An asparagine on one helix of the target sat in the middle of this site, touched by both CDR1 and CDR2 of the starting nanobody. The target was a bacterial YdhG-like domain-containing protein.

Target sequence: MIDEKVDQLLQELQITNPERYELVQAARNAIYSVVPNATERVMYGGFMFSGDAQFCGVFAYREHVSVEFGRGCDLPDPRGVLEGSGKLRRHIRLVSIADITGKFLEQYVDAAYRNSKLT

Starting nanobody (VHH): QVQLVESGGGLVQPGGSLRLSCAASGFSFAYFAMTWVRQAPGKGPEWIATIGLLGKTEYADSTKGRFTISRDNAKNTLYLQMTSLKPEDTALYYCARTIILGPGVQKIDYRGPGTQVTVSS

In silico complex, binder last:
Amino acid sequence: MIDEKVDQLLQELQITNPERYELVQAARNAIYSVVPNATERVMYGGFMFSGDAQFCGVFAYREHVSVEFGRGCDLPDPRGVLEGSGKLRRHIRLVSIADITGKFLEQYVDAAYRNSKLT
Amino acid sequence: QVQLVESGGGLVQPGGSLRLSCAASGFSFAYFAMTWVRQAPGKGPEWIATIGLLGKTEYADSTKGRFTISRDNAKNTLYLQMTSLKPEDTALYYCARTIILGPGVQKIDYRGPGTQVTVSS
Repeated sequence: MIDEKVDQLLQELQITNPERYELVQAARNAIYSVVPNATERVMYGGFMFSGDAQFCGVFAYREHVSVEFGRGCDLPDPRGVLEGSGKLRRHIRLVSIADITGKFLEQYVDAAYRNSKLT
Repeated sequence: QVQLVESGGGLVQPGGSLRLSCAASGFSFAYFAMTWVRQAPGKGPEWIATIGLLGKTEYADSTKGRFTISRDNAKNTLYLQMTSLKPEDTALYYCARTIILGPGVQKIDYRGPGTQVTVSS
């Protein structure tokens, strides 16, 4: 079951910002490698990922991609890569594909996914 | 810019073997699933095999057991080893970069120009 808006947003991004498109796709692939059965839909102009509950979102900006964790405040941050000053939300800022490994995106996605199941 | 360039095609006798290669550049190869597709003259495209980021493979029934997809991330190269080739395997073979749209749902976002495989006596 796919949200046709996901494909549509990807196609638009591919045309309007090919560099961010590449980074978005690499980030999405990393998320699916950790949570293969995740569902994905467009929300707030980005790609929101859920198991039983939402656990992260991928948002493309002109010069970077943000991977957002709605309850990022609850995630351990042993690598010091989480950003954000709000009460709940944290994110990982990606400026290149090298940041996916260098900022340990898969580990934080796994932690967020496991945390989303504690209800 | 994404580039995919296939090689290794040619004329081969029935029962023969070929190894196709696809050189990838302009993107981070290791972060993408990759697919082989073939198209015979006058027919629509036929999916052959997909290999994921972690090496999981899936094959079409028509080529299962005869064709093997593999990847070498250090060389940015995708392979298709073909054995027990038949005249019906004659087609243009191209590699494609695959995007995931959901569980079990895939789409091609880039493909190469292809390499011709001809199986004939």

All structures and binding outcomes here came from computational prediction, and none was measured experimentally. Numbering runs sequentially along each chain and follows no antibody scheme.

That asparagine, target N29, made a backbone hydrogen bond with binder Y31 and lay against binder L53. CDR1 also covered a nonpolar patch at target A26, I97 and I100, while CDR3 reached target residues including I2, D7, Y21, E22, R28 and Y32. In each round a script mutated the binder, and the result was compared with the reference, meaning the best design up to that point.

Round 1 tried R97E in CDR3, where the arginine formed a salt bridge with target E22. Predicted affinity was far lower, and the variant could not be placed reliably on the target. The likely reason is that reversing the charge put one carboxylate opposite another, turning attraction into repulsion.

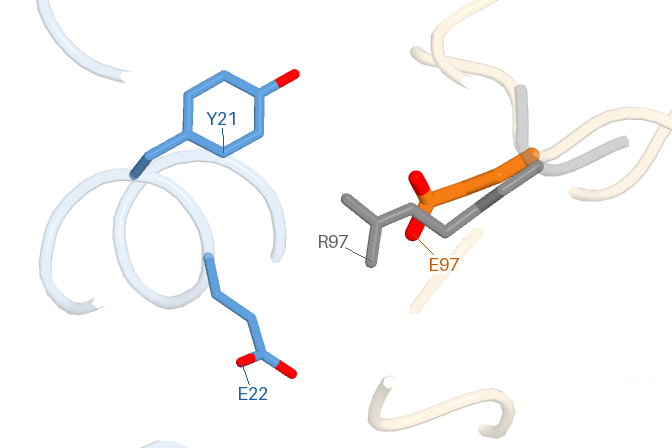
R97E beside target Y21 and E22, with the old side chain in gray, the new one in orange and target residues in blue. Dashes in these pictures mark polar contacts in a single prediction; a bond that most other predictions lack is treated as absent in the text.

Round 2 made L54R in CDR2, replacing a leucine that only grazed target S33. Computed binding went up sharply, and this became the reference. The arginine rested against S33 and formed a salt bridge with target E106. A long, positive side chain probably suited this spot because it could pair with an acid that leucine had left unused.

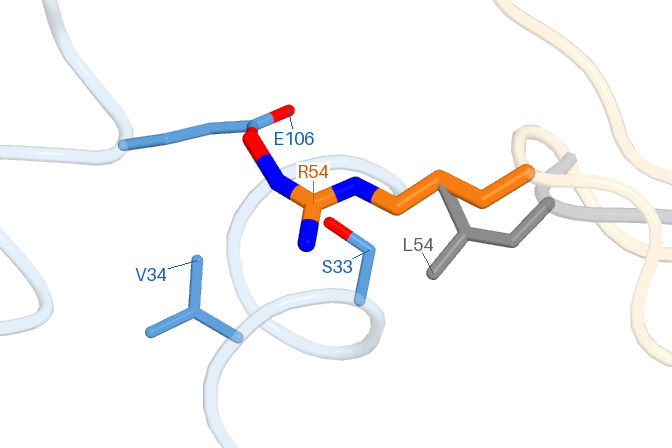
L54R with target S33, V34 and E106.

In round 3 the mutation was G102I, at a CDR3 glycine in faint contact with target Y32. The variant ranked far lower. The isoleucine lay against target I2, while binder L101 gained contact with target D7 and binder P103 with Y32. Added contacts do not explain a loss, but glycine allows backbone angles that isoleucine resists, and the loop may have needed them just before the proline.

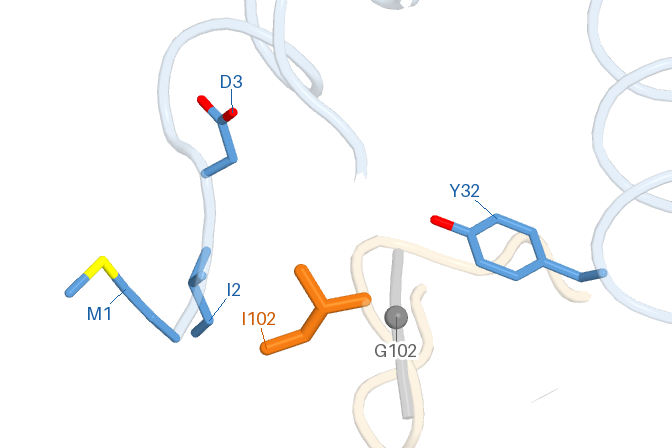
G102I among target M1, I2, D3 and Y32.

Round 4 tested F29I in CDR1, where the phenylalanine had no consistent contact with the target. The mutation was predicted to be deleterious. Isoleucine made no lasting contact either, but others shifted: binder S28 lost target I97, binder Y31 traded packing on target A26 for T101, and binder L101 met target D7. The phenylalanine plausibly supported CDR1 from within.

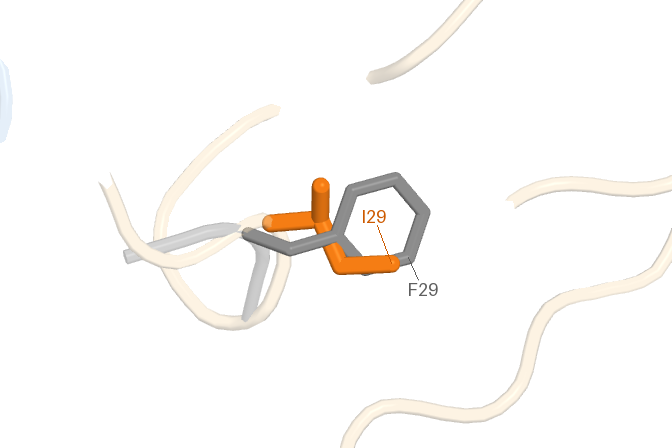
F29I, with no target residue near enough to be drawn.

Round 5 introduced D109W at a CDR3 aspartate that hydrogen-bonded to target Y21. Computed binding dropped steeply, and no dependable pose emerged. An indole is much larger than a carboxylate and cannot accept the same hydrogen bond, so crowding and lost polar pairing may both have contributed.

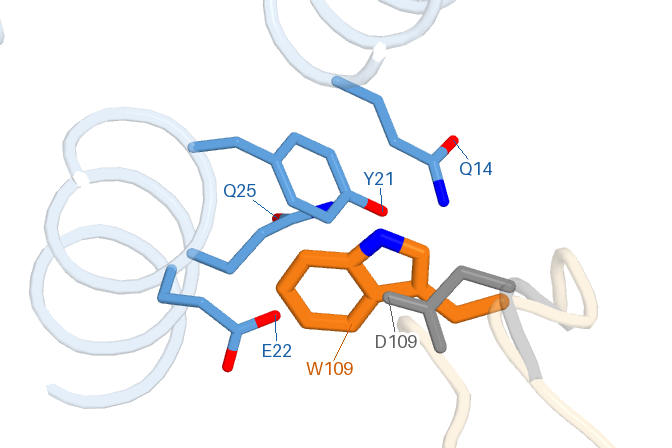
D109W laid onto the earlier design's pose, near target Q14, Y21, E22 and Q25.

L101W followed in round 6. In the reference, this CDR3 leucine lightly brushed target I2, V6, L10, R28 and Y32. The change was computed to be strongly unfavorable. Tryptophan pressed against target I2, D7 and L10, and binder V105 picked up target M1, so the contacts alone do not account for the result. Perhaps the large ring could fit only by straining the loop.

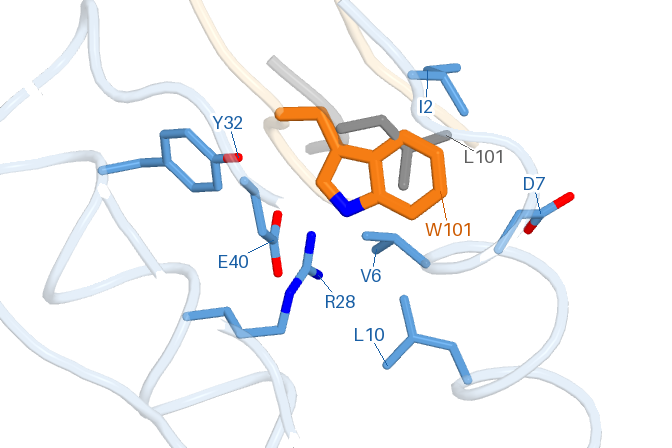
L101W with target I2, V6, D7, L10, R28, Y32 and E40.

Round 7 tried R54Y, replacing the arginine that lay on target S33 and paired with target E106. Predicted affinity was lower. Tyrosine hydrogen-bonded to E106 and packed against it, but the salt bridge and the S33 packing were gone. This suggests that a neutral hydrogen bond donor was an incomplete substitute for a positive charge.

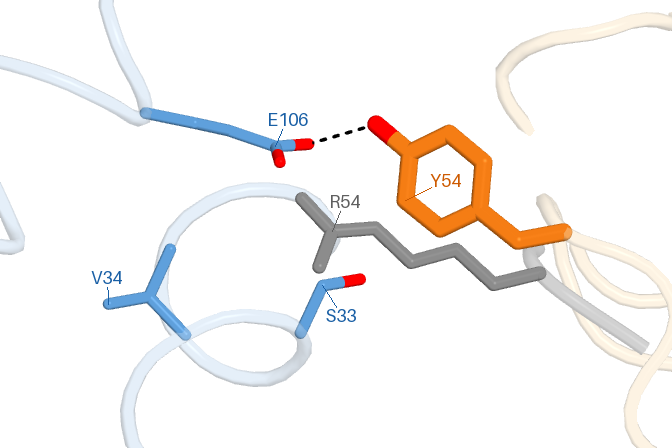
R54Y next to target S33, V34 and E106.

Round 8 made S28L in CDR1, where the serine sat against target I97. The design ranked lower. Leucine kept that contact and binder L101 gained one with target D7, but binder Y31 now merely packed against target T101 and no longer hydrogen-bonded to it. Although leucine beside isoleucine is a reasonable chemical match, the extra bulk may have nudged CDR1 out of position.

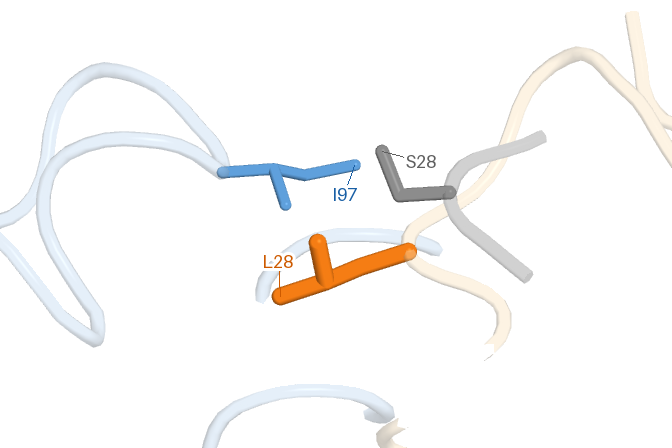
S28L beside target I97.

Round 9 combined F32N + R54L. Binder F32 in CDR1 rested on target Q25, and binder R54 engaged target S33 and E106. Computed binding went down a long way. The new asparagine only skimmed target N29, the leucine touched S33 without any salt bridge, and binder I99 came off Q25. Undoing round 2 could explain a large loss by itself, so the separate effect of F32N remained unknown.

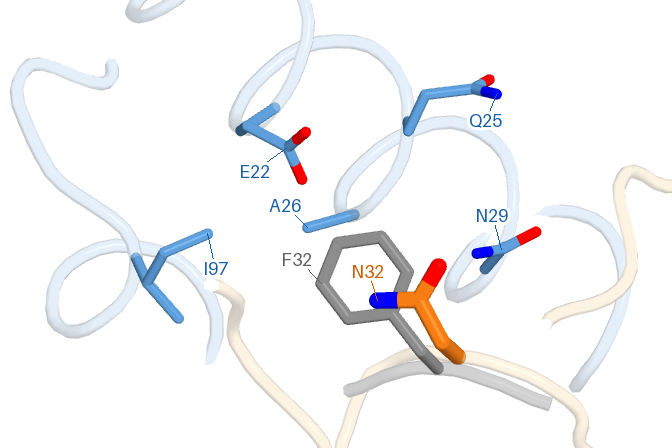
F32N with target E22, Q25, A26, N29 and I97.

Round 10 paired Y31F + R54K. The tyrosine covered target A26, I97 and I100, hydrogen-bonded to target T101 and made the backbone bond with target N29, while the arginine contacted target S33 and E106. Predicted affinity was higher, and both mutations entered the reference.

Phenylalanine kept everything except the T101 bond, lysine kept both the S33 packing and the E106 salt bridge, and binder I99 lost contact with target Q25. The hydroxyl was apparently dispensable in this combination. The contacts offer no clear reason for the gain, however, and neither mutation was tested alone.

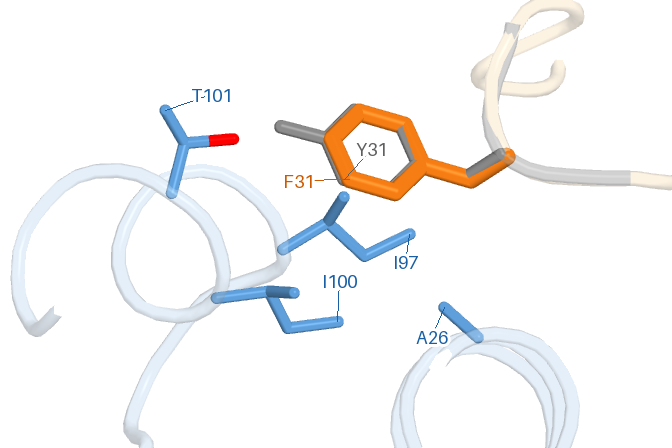
Y31F among target A26, I97, I100 and T101.

Round 11 tested I100V in the binder's CDR3, where the isoleucine lay against target Y32 and made a backbone hydrogen bond with target R28. It was computed to be unfavorable. Valine retained both interactions, and binder I99 and L101 gained packing on target Q25 and D7, respectively. Nothing there explains the drop, though a side chain one carbon smaller may have covered the tyrosine ring less well.

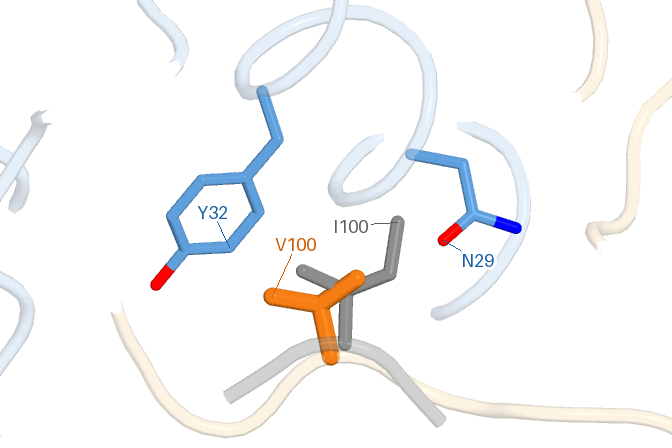
Binder I100V near target N29 and Y32.

In round 12, K107Q replaced a CDR3 lysine that packed against target D7 and formed a salt bridge with it. The mutation was predicted to be roughly neutral and was not kept. Glutamine hardly reached D7, so that bridge seems to have been worth little, as often happens when water competes for an exposed ion pair.

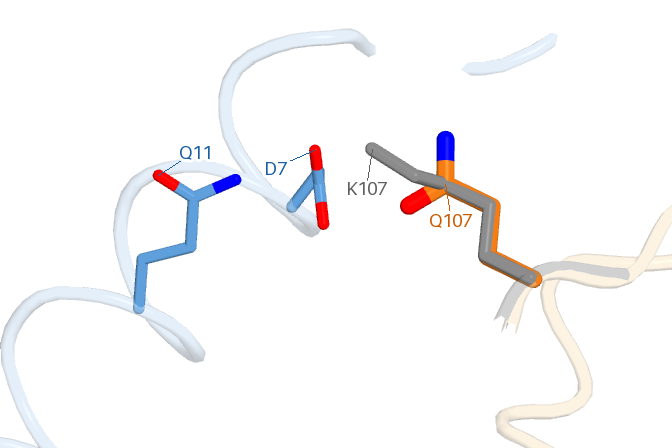
K107Q with target D7 and Q11.

Round 13 brought V105Y, at a CDR3 valine resting on target I2. Computed binding stayed about level, and the reference kept its valine. Tyrosine also lay on I2, while binder L101 lost its contact with that residue. One nonpolar contact may simply have made up for another.

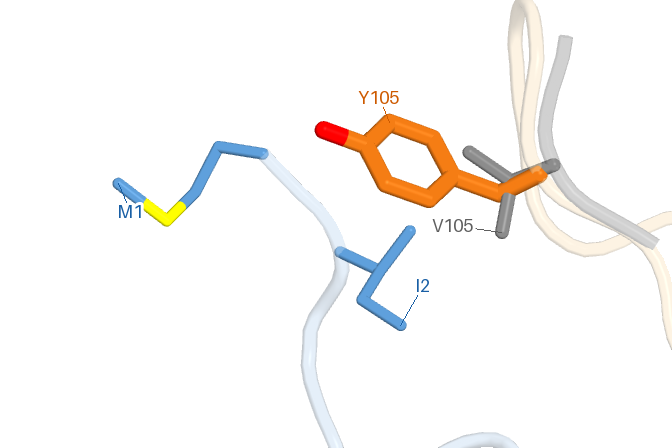
V105Y beside target M1 and I2.

Round 14 tried D109H at the aspartate hydrogen-bonded to target Y21. This variant ranked lower. Histidine hydrogen-bonded to both target Q14 and Y21 and packed against Y21, and binder L101 gained target D7. The richer contacts do not explain the ranking. Taken with D109W, the result suggests that the aspartate's small size or negative charge mattered.

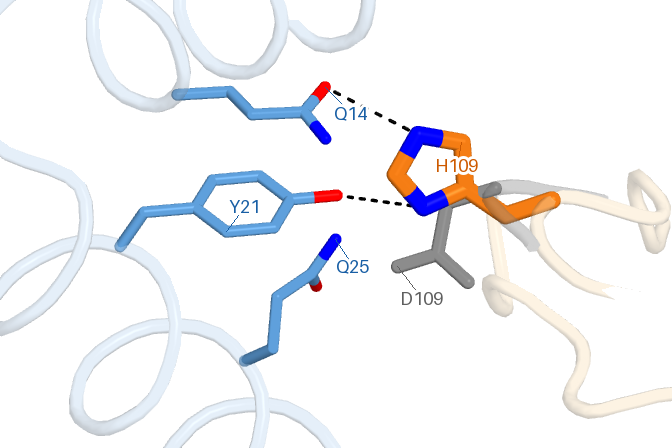
D109H with target Q14, Y21 and Q25.

Round 15 made F31L + K107R. The phenylalanine covered target A26, I97 and I100 and had the backbone bond with target N29, while the lysine paired with target D7. Together the mutations were predicted to be deleterious.

Arginine preserved the D7 interactions, whereas leucine kept only the backbone bond. Elsewhere, binder S28 left target I97, binder L101 moved from target I2 to D7, and binder I99 regained target Q25. Uncovering the nonpolar patch is the more plausible cause, but the pair cannot establish that.

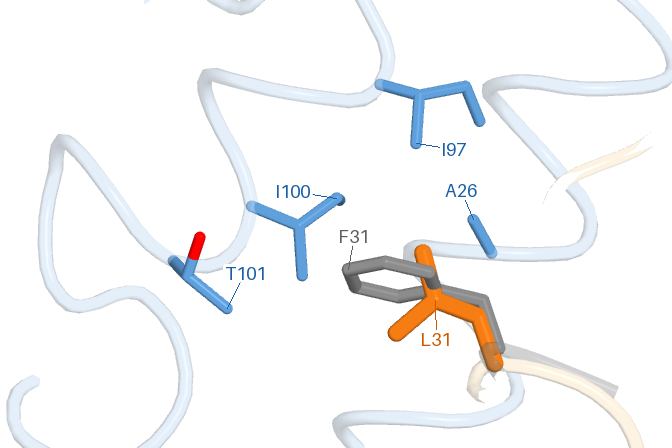
F31L among target A26, I97, I100 and T101.

Round 16 introduced A33F in CDR1, where the alanine was only just in contact with target N29. Computed binding went up, and the mutation was carried forward in a new reference. The phenylalanine packed against N29 with no other contacts changing. Its flat ring probably filled spare room beside the asparagine, whose planar amide can be a good packing surface despite being polar.

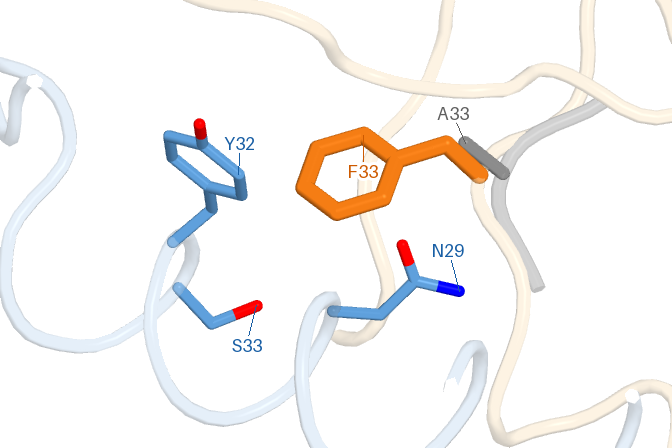
A33F with target N29, Y32 and S33.

Round 17 tested S28A at the serine lying against target I97. Predicted affinity was essentially unchanged, so serine stayed. Alanine maintained the contact. Read alongside S28L, this suggests that being small counted for more here than having a hydroxyl.

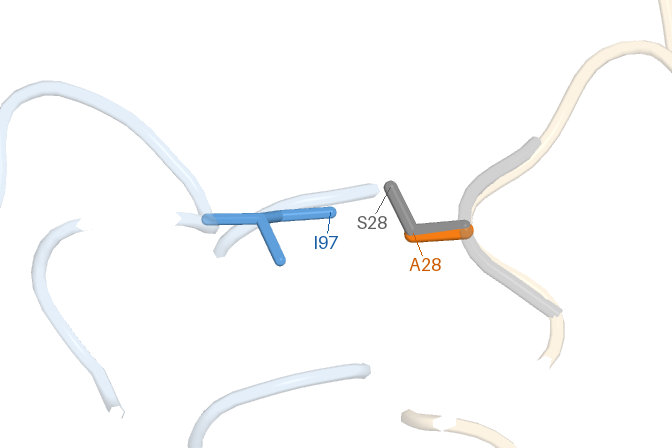
S28A next to target I97.

In round 18, K56I changed a CDR2 lysine that made glancing contact with target P36. The variant ranked about the same and was not adopted. Isoleucine found no regular partner on the target, consistent with a peripheral position where neither side chain contributed much.

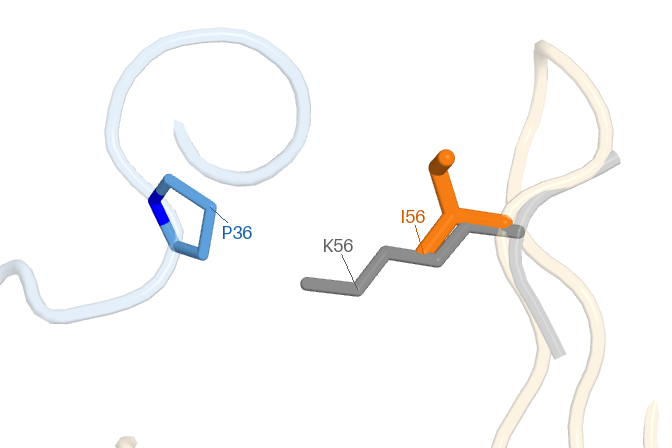
K56I near target P36.

Round 19 combined I100Y + D109L in CDR3. The isoleucine had its packing on target Y32 and its backbone bond with target R28, and the aspartate had its hydrogen bond to target Y21. Predicted affinity was far lower, with no trustworthy pose from which to read contacts. Tyrosine may have crowded Y32, and a leucine side chain cannot hydrogen-bond to Y21, but their effects could not be separated.

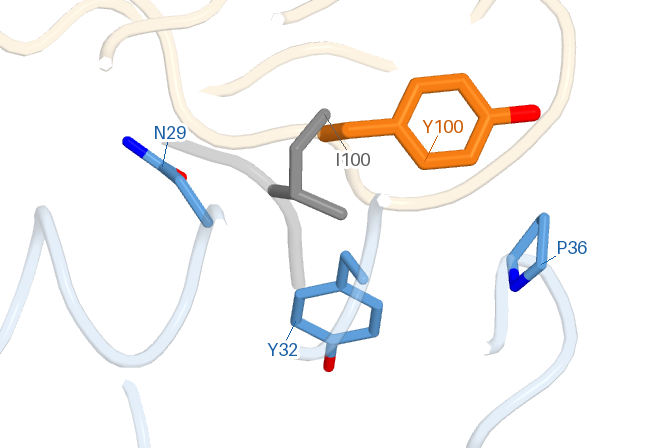
Binder I100Y laid onto the earlier design's pose, with target N29, Y32 and P36.

The best design overall was the reference from round 16. It carried Y31F + A33F + L54K, ranked far higher than the starting nanobody and had a confidently predicted interface.

Final sequence: QVQLVESGGGLVQPGGSLRLSCAASGFSFAFFFMTWVRQAPGKGPEWIATIGLKGKTEYADSTKGRFTISRDNAKNTLYLQMTSLKPEDTALYYCARTIILGPGVQKIDYRGPGTQVTVSS

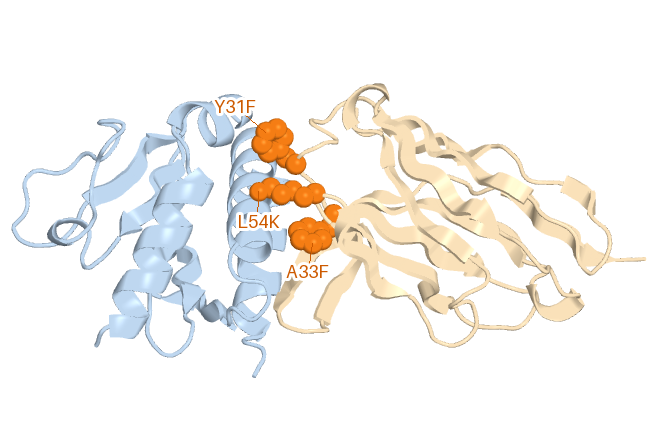
The whole final complex, with the target in pale blue, the binder in pale orange and the side chains that differ from the start as orange spheres.

For a binder to this site, the predictions favored positive side chains opposite two target glutamates: arginine at binder position 97 for E22, and lysine or arginine at position 54 for E106. In CDR1 they favored aromatic rings, with binder F31 on the patch around target I97 and I100 and binder F33 against target N29. Binder F32 stayed on target Q25, though it was never tested alone.

In CDR3, the preferred residues were isoleucine at position 100, lying on target Y32 with a backbone bond to target R28, and aspartate at 109, facing target Y21. The predictions also favored a small residue at binder position 28 and keeping binder F29 and G102, probably for loop shape. Binder positions 56, 105 and 107 each tolerated the single mutation tried there.

The changes to avoid, by these predictions, were reversing the charge at binder position 97, removing it at 54, shortening the side chain at 100, and adding bulk at 28, 101, 102 or 109. Several of those bulkier variants gained contacts and still ranked lower, so extra contact alone was a poor guide to predicted affinity.